The target was a nitroreductase from Actinomycetes: MDPDHSPGEATRAALTRSQLIDLTTTGRRTGRRRRIEIFLHHDNGQLFITGMPRADRTRDWIHNIEADPHVVVHLKQSVVVDVPATARVVTDPDERRPFIEAAARRWRRTDVPEMLRYSPLIVLTVDDSSDH

The starting design was an 86-residue minibinder: MSTKEKEKLFISAVEKVAKEKGAKIEVISPREAKLGDYKIYLVYGAGQFLEDYIEVYDEDPDNPLYQFRLRDGFNDDQLKHLRELN

Co-folded model of the target and the binder:
């Protein structure tokens, strides 16, 4: 199929914007798809998802991703498209810092030490099995 | 939107979908309904920005099948997810 610039370019451009998406993960207990609405961050060419530092909270989507890292990013704002991706849970403090600081800046947070310690963090890489 | 308005919106949307599907519905409270074997909840202030959510649970009580924001009415995409429930 001859690639054109419209769908691939629009998707790539949309992925450079932080936005509200749906994320589909595979439920660790059932193997069935779970679909949640969540905020996708973009910063410096990287896509990531984080949240508030809730030390006493389990994040189901983190546990799902730990069991199966394959996810679908459902863009639903100006561009409506499903984007297969691979998620990686980031635990290394030095790697976490720039992502957490970017989110804290966006959200005007002052509890950055707690976010560095307790916030969930995944980094997403778009699956590209079809190149144009 | 007031709490009562949110609860009315929630129940109306679930009842609408149940009617469309010919499905059995049980309204347990203003914020909880059962549609067939699925449990559907209106959950206040669950998001990091205090958004209200709709959560749909299947057999896994710890891992919602769907979780999405409450709006001033369910859009077609959100109603689609409820309509797809068996």
């Amino acid at each position: 199929m001859d690639p054109d610039h419209s769908p691939g370019e629009a998707t790539r451009a949309a992925l450079t914007r932080s936005q509200l998406i749906d994320l589909t993960t595979t439920g660790r207990r059932t193997g069935r798809r779970r679909r949640i609405e969540i905020f996708l961050h973009h910063d410096n060419g990287q896509l990531f998802i984080t949240g508030m530092p809730r030390a006493d909270r389990t994040r189901d989507w983190i546990h799902n991703i730990e069991a199966d890292p394959h996810v679908v990013v459902h863009l639903k704002q100006s561009v409506v498209v499903d984007v297969p991706a691979t998620a990686r849970v980031v635990t290394d403090p030095d790697e976490r810092r720039p992502f957490i600081e970017a989110a804290a800046r966006r959200w005007r947070r002052t509890d950055v030490p707690e976010m560095l310690r307790y916030s969930p963090l995944i980094v997403l890489t778009v699956d590209d099995s079809s190149d144009h | 939107m007031s709490t009562k308005e949110k609860e009315k919106l929630f129940i109306s949307a679930v009842e609408k979908v149940a009617k469309e599907k010919g499905a059995k519905i049980e309204v347990i409270s203003p914020r909880e309904a059962k549609l067939g074997d699925y449990k559907i909840y209106l959950v206040y202030g669950a998001g990091q920005f205090l958004e209200d959510y709709i959560e749909v649970y299947d057999e896994d009580p710890d891992n919602p099948l769907y979780q999405f924001r409450l709006r001033d009415g369910f859009n077609d995409d959100q109603l689609k997810h409820l309509r797809e429930l068996n």

The site centered on a target strand bearing R32, R34, R35, I36 and E37, near a loop containing R29. The binder's fifth strand paired with it through backbone hydrogen bonds from L65 and Q67. Just before that strand, an acidic binder loop (D58, E59, D60 and D62) formed salt bridges with target R29, R32 and R34. All structures and binding outcomes here were computed, and none was measured experimentally.

## Candidate 1: Y66->D

In the binder's fifth strand, Y66 lay against target R35. With aspartate there, the design was predicted to bind far worse. No reliable pose was obtained, so new contacts could not be assigned. Aspartate might seem a natural partner for arginine, but it lacks the broad aromatic surface and is a poor strand former, either of which could have mattered.

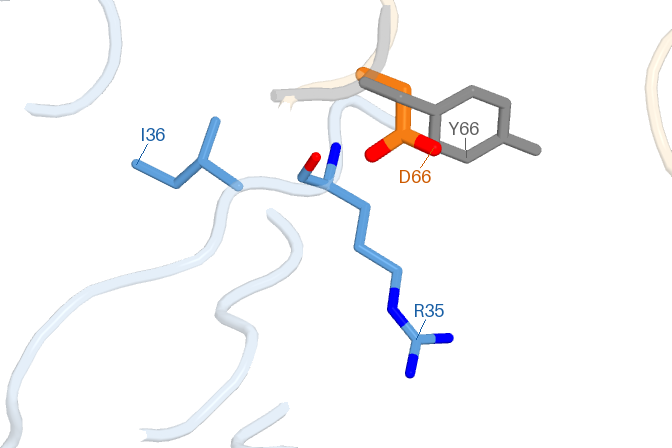
Y66->D overlaid on the earlier design's pose near target R35 and I36, with the old side chain gray, the new one orange and target residues blue. Here and below, any dashes link polar atoms that lie close in one sampled model; some don't hold up in repeat predictions, and the text doesn't count them.

## Candidate 2: D62->R

Binder loop residue D62 formed a salt bridge with target R29. Reversing its charge left the ranking about the same. The arginine rested against R29, close to the positive charges of both that residue and target R28. The added packing may have offset the poorer electrostatics. The starting design remained the incumbent.

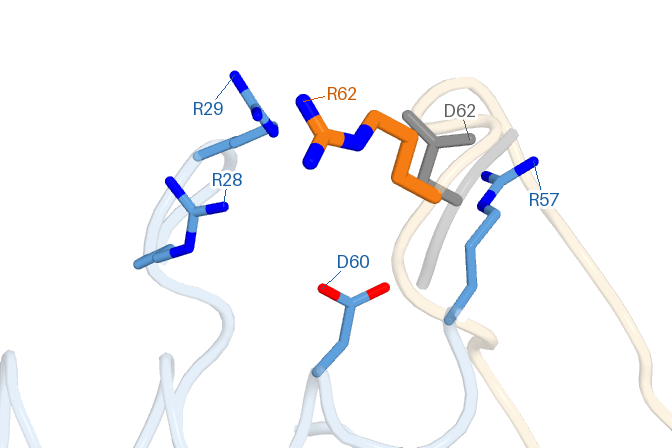
D62->R with target R28, R29, R57 and D60.

## Candidate 3: P64->E

P64, immediately before the binder's fifth strand, only grazed target R34 and D60. Computed binding went down sharply with glutamate, and the complex could not be modelled with confidence. Proline restricts the backbone, so it may have held the loop and strand in register despite making little contact itself.

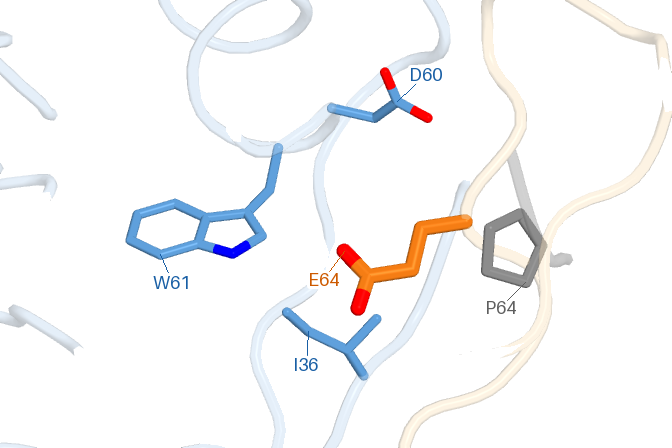
P64->E with target I36, D60 and W61.

## Candidate 4: N63->D

Binder loop residue N63 touched target R34 and D60, and hydrogen-bonded to target N64 and, through its backbone, to R34. The aspartate variant ranked far higher and became the incumbent. It kept those contacts and added a salt bridge with R34. Attraction to the arginine, gained with almost no change in shape, probably outweighed repulsion from target D60.

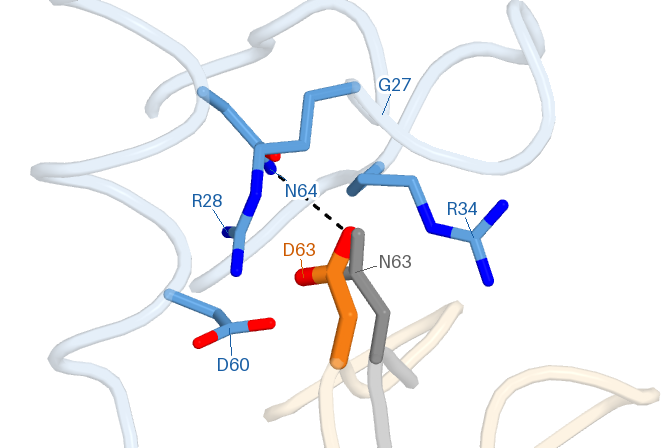
N63->D among target residues including R34, D60 and N64.

## Candidate 5: R71->T

R71, in the binder loop after the fifth strand, paired with target E37 but also sat near the positive charge of target K76. Threonine made no appreciable difference to predicted binding and was not kept. It had no lasting target contact, while binder R69 gained a salt bridge with E37 that may have compensated.

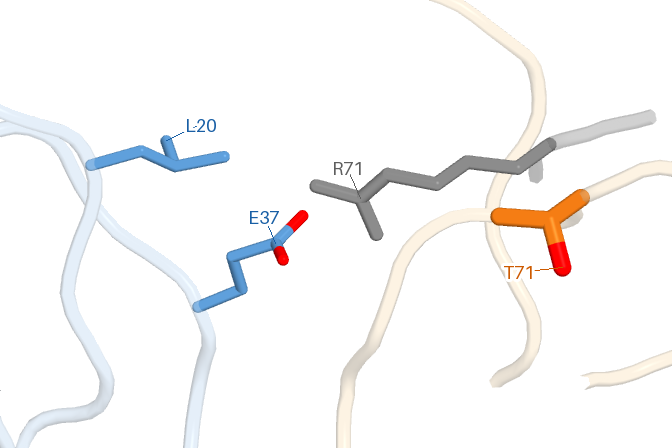
R71->T with target L20 and E37.

## Candidate 6: F74->G

F74 occupied a binder loop and made no consistent contact with the target. The glycine variant ranked level with the incumbent and was set aside. Glycine made no steady contact either, and the aromatic ring appeared dispensable.

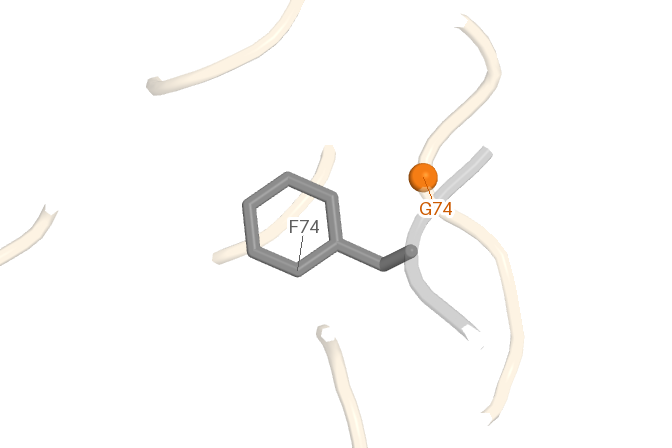
F74->G, with no target residue close enough to draw.

## Candidate 7: F74->N

The same noncontacting phenylalanine was next replaced with asparagine. This design was predicted to bind far better and became the incumbent, carrying N63->D + F74->N. N74 did not engage the target, and the only new proximity, binder K80 near target R35, was between like charges. The contacts therefore did not explain the gain, although an effect on loop conformation was possible.

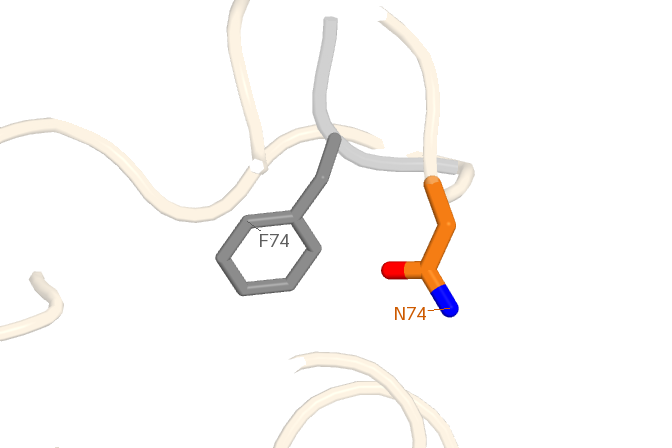
F74->N, with no target residue within drawing range.

## Candidate 8: G45->N

Binder loop residue G45 lightly brushed target R54. Asparagine was computed to be unfavorable. It held no steady target contact, and a salt bridge between binder D63 and target R34, which came and went among the models, reappeared without rescuing it. The loop may have needed a backbone conformation that glycine adopts more easily.

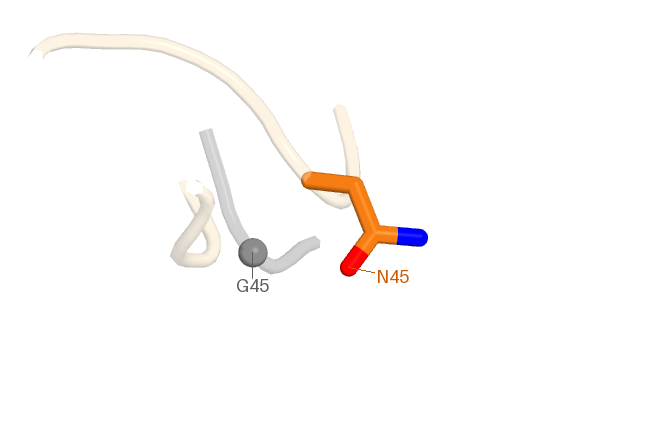
G45->N, with no target residue near enough to show.

## Candidate 9: L50->V

L50, in a binder loop, packed against target M52. Shortening it to valine lowered computed binding. Valine scarcely reached M52, and binder Q48 lost its packing with target I38 and F39 along with its hydrogen bond to the F39 backbone. The longer leucine probably helped seat this whole loop.

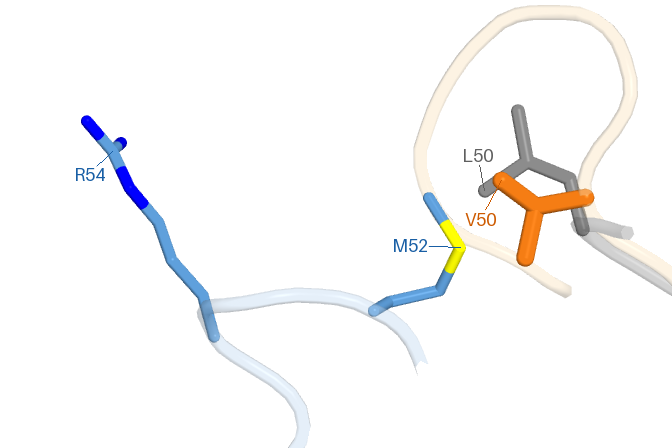
L50->V with target M52 and R54.

## Candidate 10: F68->Y

On the binder's fifth strand, F68 rested against target E37. The tyrosine variant ranked worse than the incumbent. It retained that contact and both touched and hydrogen-bonded to target D22. Binder D63 also regained its bridge to target R34, and binder K80 moved away from target R35. These apparently helpful changes did not account for the result, though stripping water from the hydroxyl and D22 may have been costly.

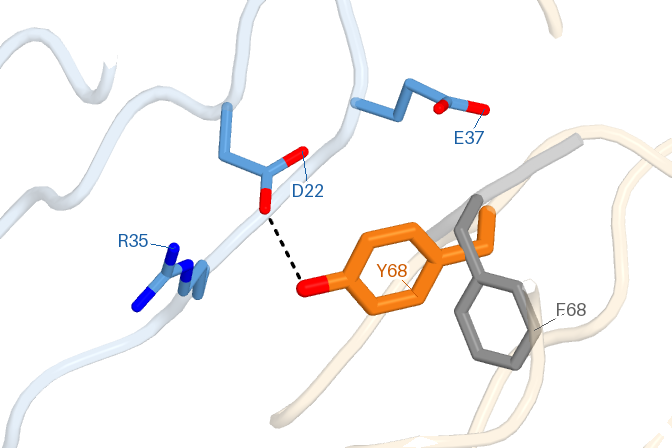
F68->Y with target D22, R35 and E37.

## Candidate 11: I40->V

I40 lay in the binder's third strand, without sustained target contact. Predicted binding was essentially unchanged with valine, which was not adopted. It too stayed off the interface, and as another branched, strand-favoring residue it probably preserved the local structure.

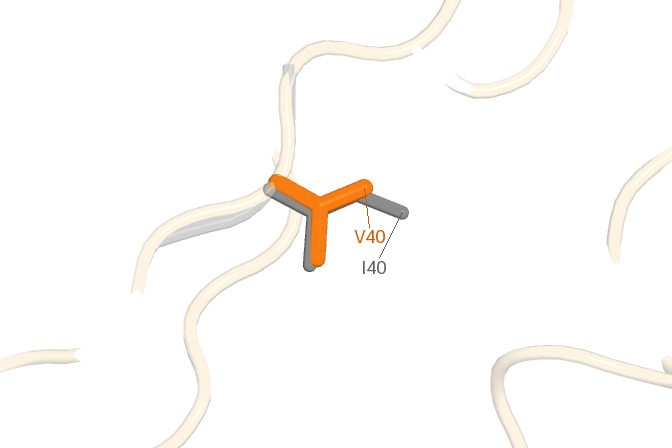
I40->V, with no target residue close enough to appear.

## Candidate 12: E7->Q

E7, in the binder's first helix, had no regular partner on the target. Glutamine ranked about the same, and the incumbent stood. The new side chain also lacked a partner, suggesting that this charge mattered little to the interface.

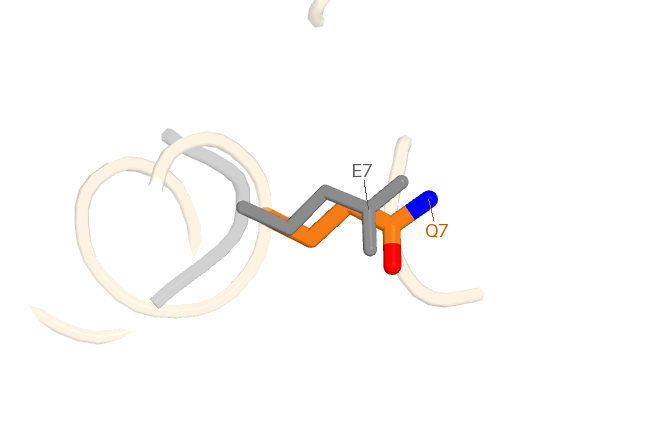
E7->Q, with the target too distant to be drawn.

## Candidate 13: E51->A

Although next to L50 in the binder loop, E51 made no persistent target contact. Computed binding held steady when it was trimmed to alanine, and the substitution was not carried forward. Alanine likewise made none, consistent with a side chain that contributed little.

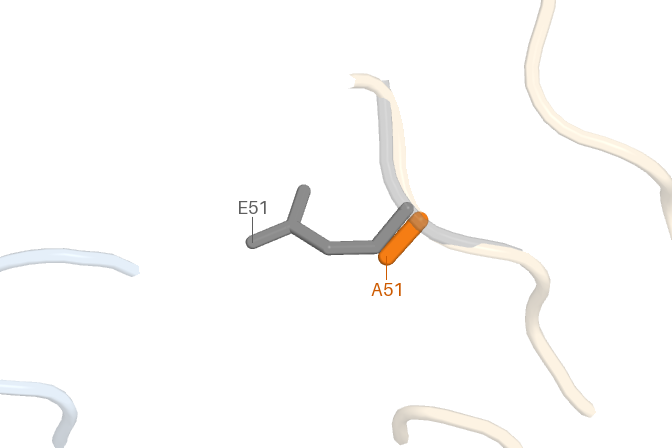
E51->A, with no target residue in drawing range.

## Candidate 14: D63->N

In the incumbent, binder D63 lay against target R34 and made hydrogen bonds to R34 and target N64. Restoring the original asparagine made the design rank lower. Those contacts survived, and binder Q48 and F49 gained packing with target G51 and M52, respectively. The contacts alone did not explain the drop, but both directions of this exchange suggested that negative charge suited the arginine-rich surroundings.

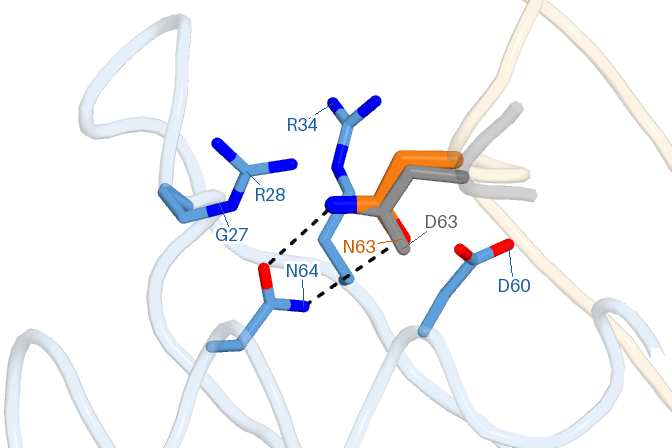
D63->N among target residues including R34, D60 and N64.

## Candidate 15: D58->W

D58, in the binder's acidic loop, formed salt bridges with target R32 and R34. Tryptophan was computed to be strongly unfavorable. Its ring lay against R32, but the bridges disappeared, as did the contact of binder E59 with target T30. Binder F49 gained packing with target G51 and M52, and binder K80 left the vicinity of target R35. These changes apparently could not replace the lost charge pairing.

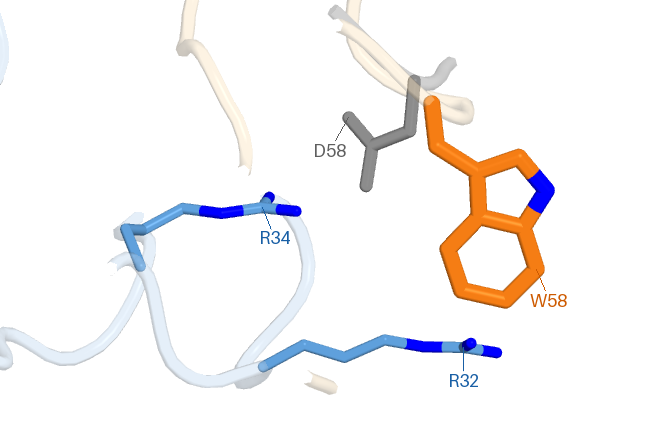
D58->W with target R32 and R34.

## Candidate 16: R71->Y

Binder R71 still bridged to target E37, close to target K76. With tyrosine in its place, the design ranked far worse. Tyrosine hydrogen-bonded to E37, and binder R69 again took up a salt bridge there. Because threonine had been tolerated, albeit in an earlier incumbent, a poor fit of the bulky, rigid ring was a likelier cause than loss of the arginine.

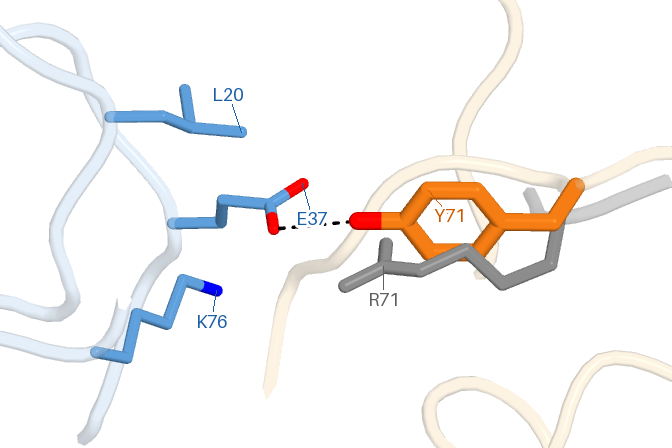
R71->Y with target L20, E37 and K76.

## The final design and the target's preferences

The best design was candidate 7, carrying N63->D + F74->N, and it was predicted to bind far better than the start: MSTKEKEKLFISAVEKVAKEKGAKIEVISPREAKLGDYKIYLVYGAGQFLEDYIEVYDEDPDDPLYQFRLRDGNNDDQLKHLRELN

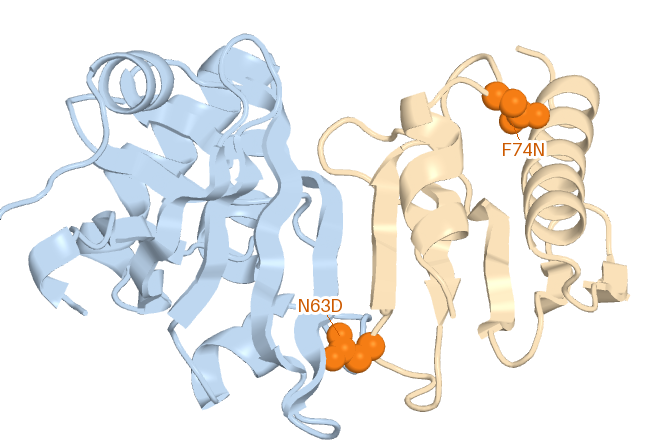
The final complex, with the target pale blue, the binder pale orange and the side chains changed by N63->D + F74->N as orange spheres.

The predictions favored a binder that paired a strand with the target's backbone and set acidic residues against its arginines. Binder L65 and Q67 supplied the backbone hydrogen bonds to target R35 and E37. Around them, proline was preferred to glutamate at 64, tyrosine to aspartate at 66, and phenylalanine to tyrosine at 68. Aspartate was favored at binder positions 58, facing target R32 and R34, and 63, beside R34, whereas the charge at 62 mattered little.

In a second patch, binder Q48, F49 and L50 met target I38, F39, M52 and W107, and the models preferred leucine's reach at 50 and glycine at nearby 45. Binder position 71 accepted arginine or threonine. Away from the interface, asparagine was favored at 74 for reasons the contacts did not reveal, while the substitutions at 7, 40 and 51 were neutral.

The predictions argued against adding acidic residues at binder positions 64 or 66, placing bulky aromatics at 58 or 71, shortening the side chain at 50, or assuming that an extra hydrogen bond must help.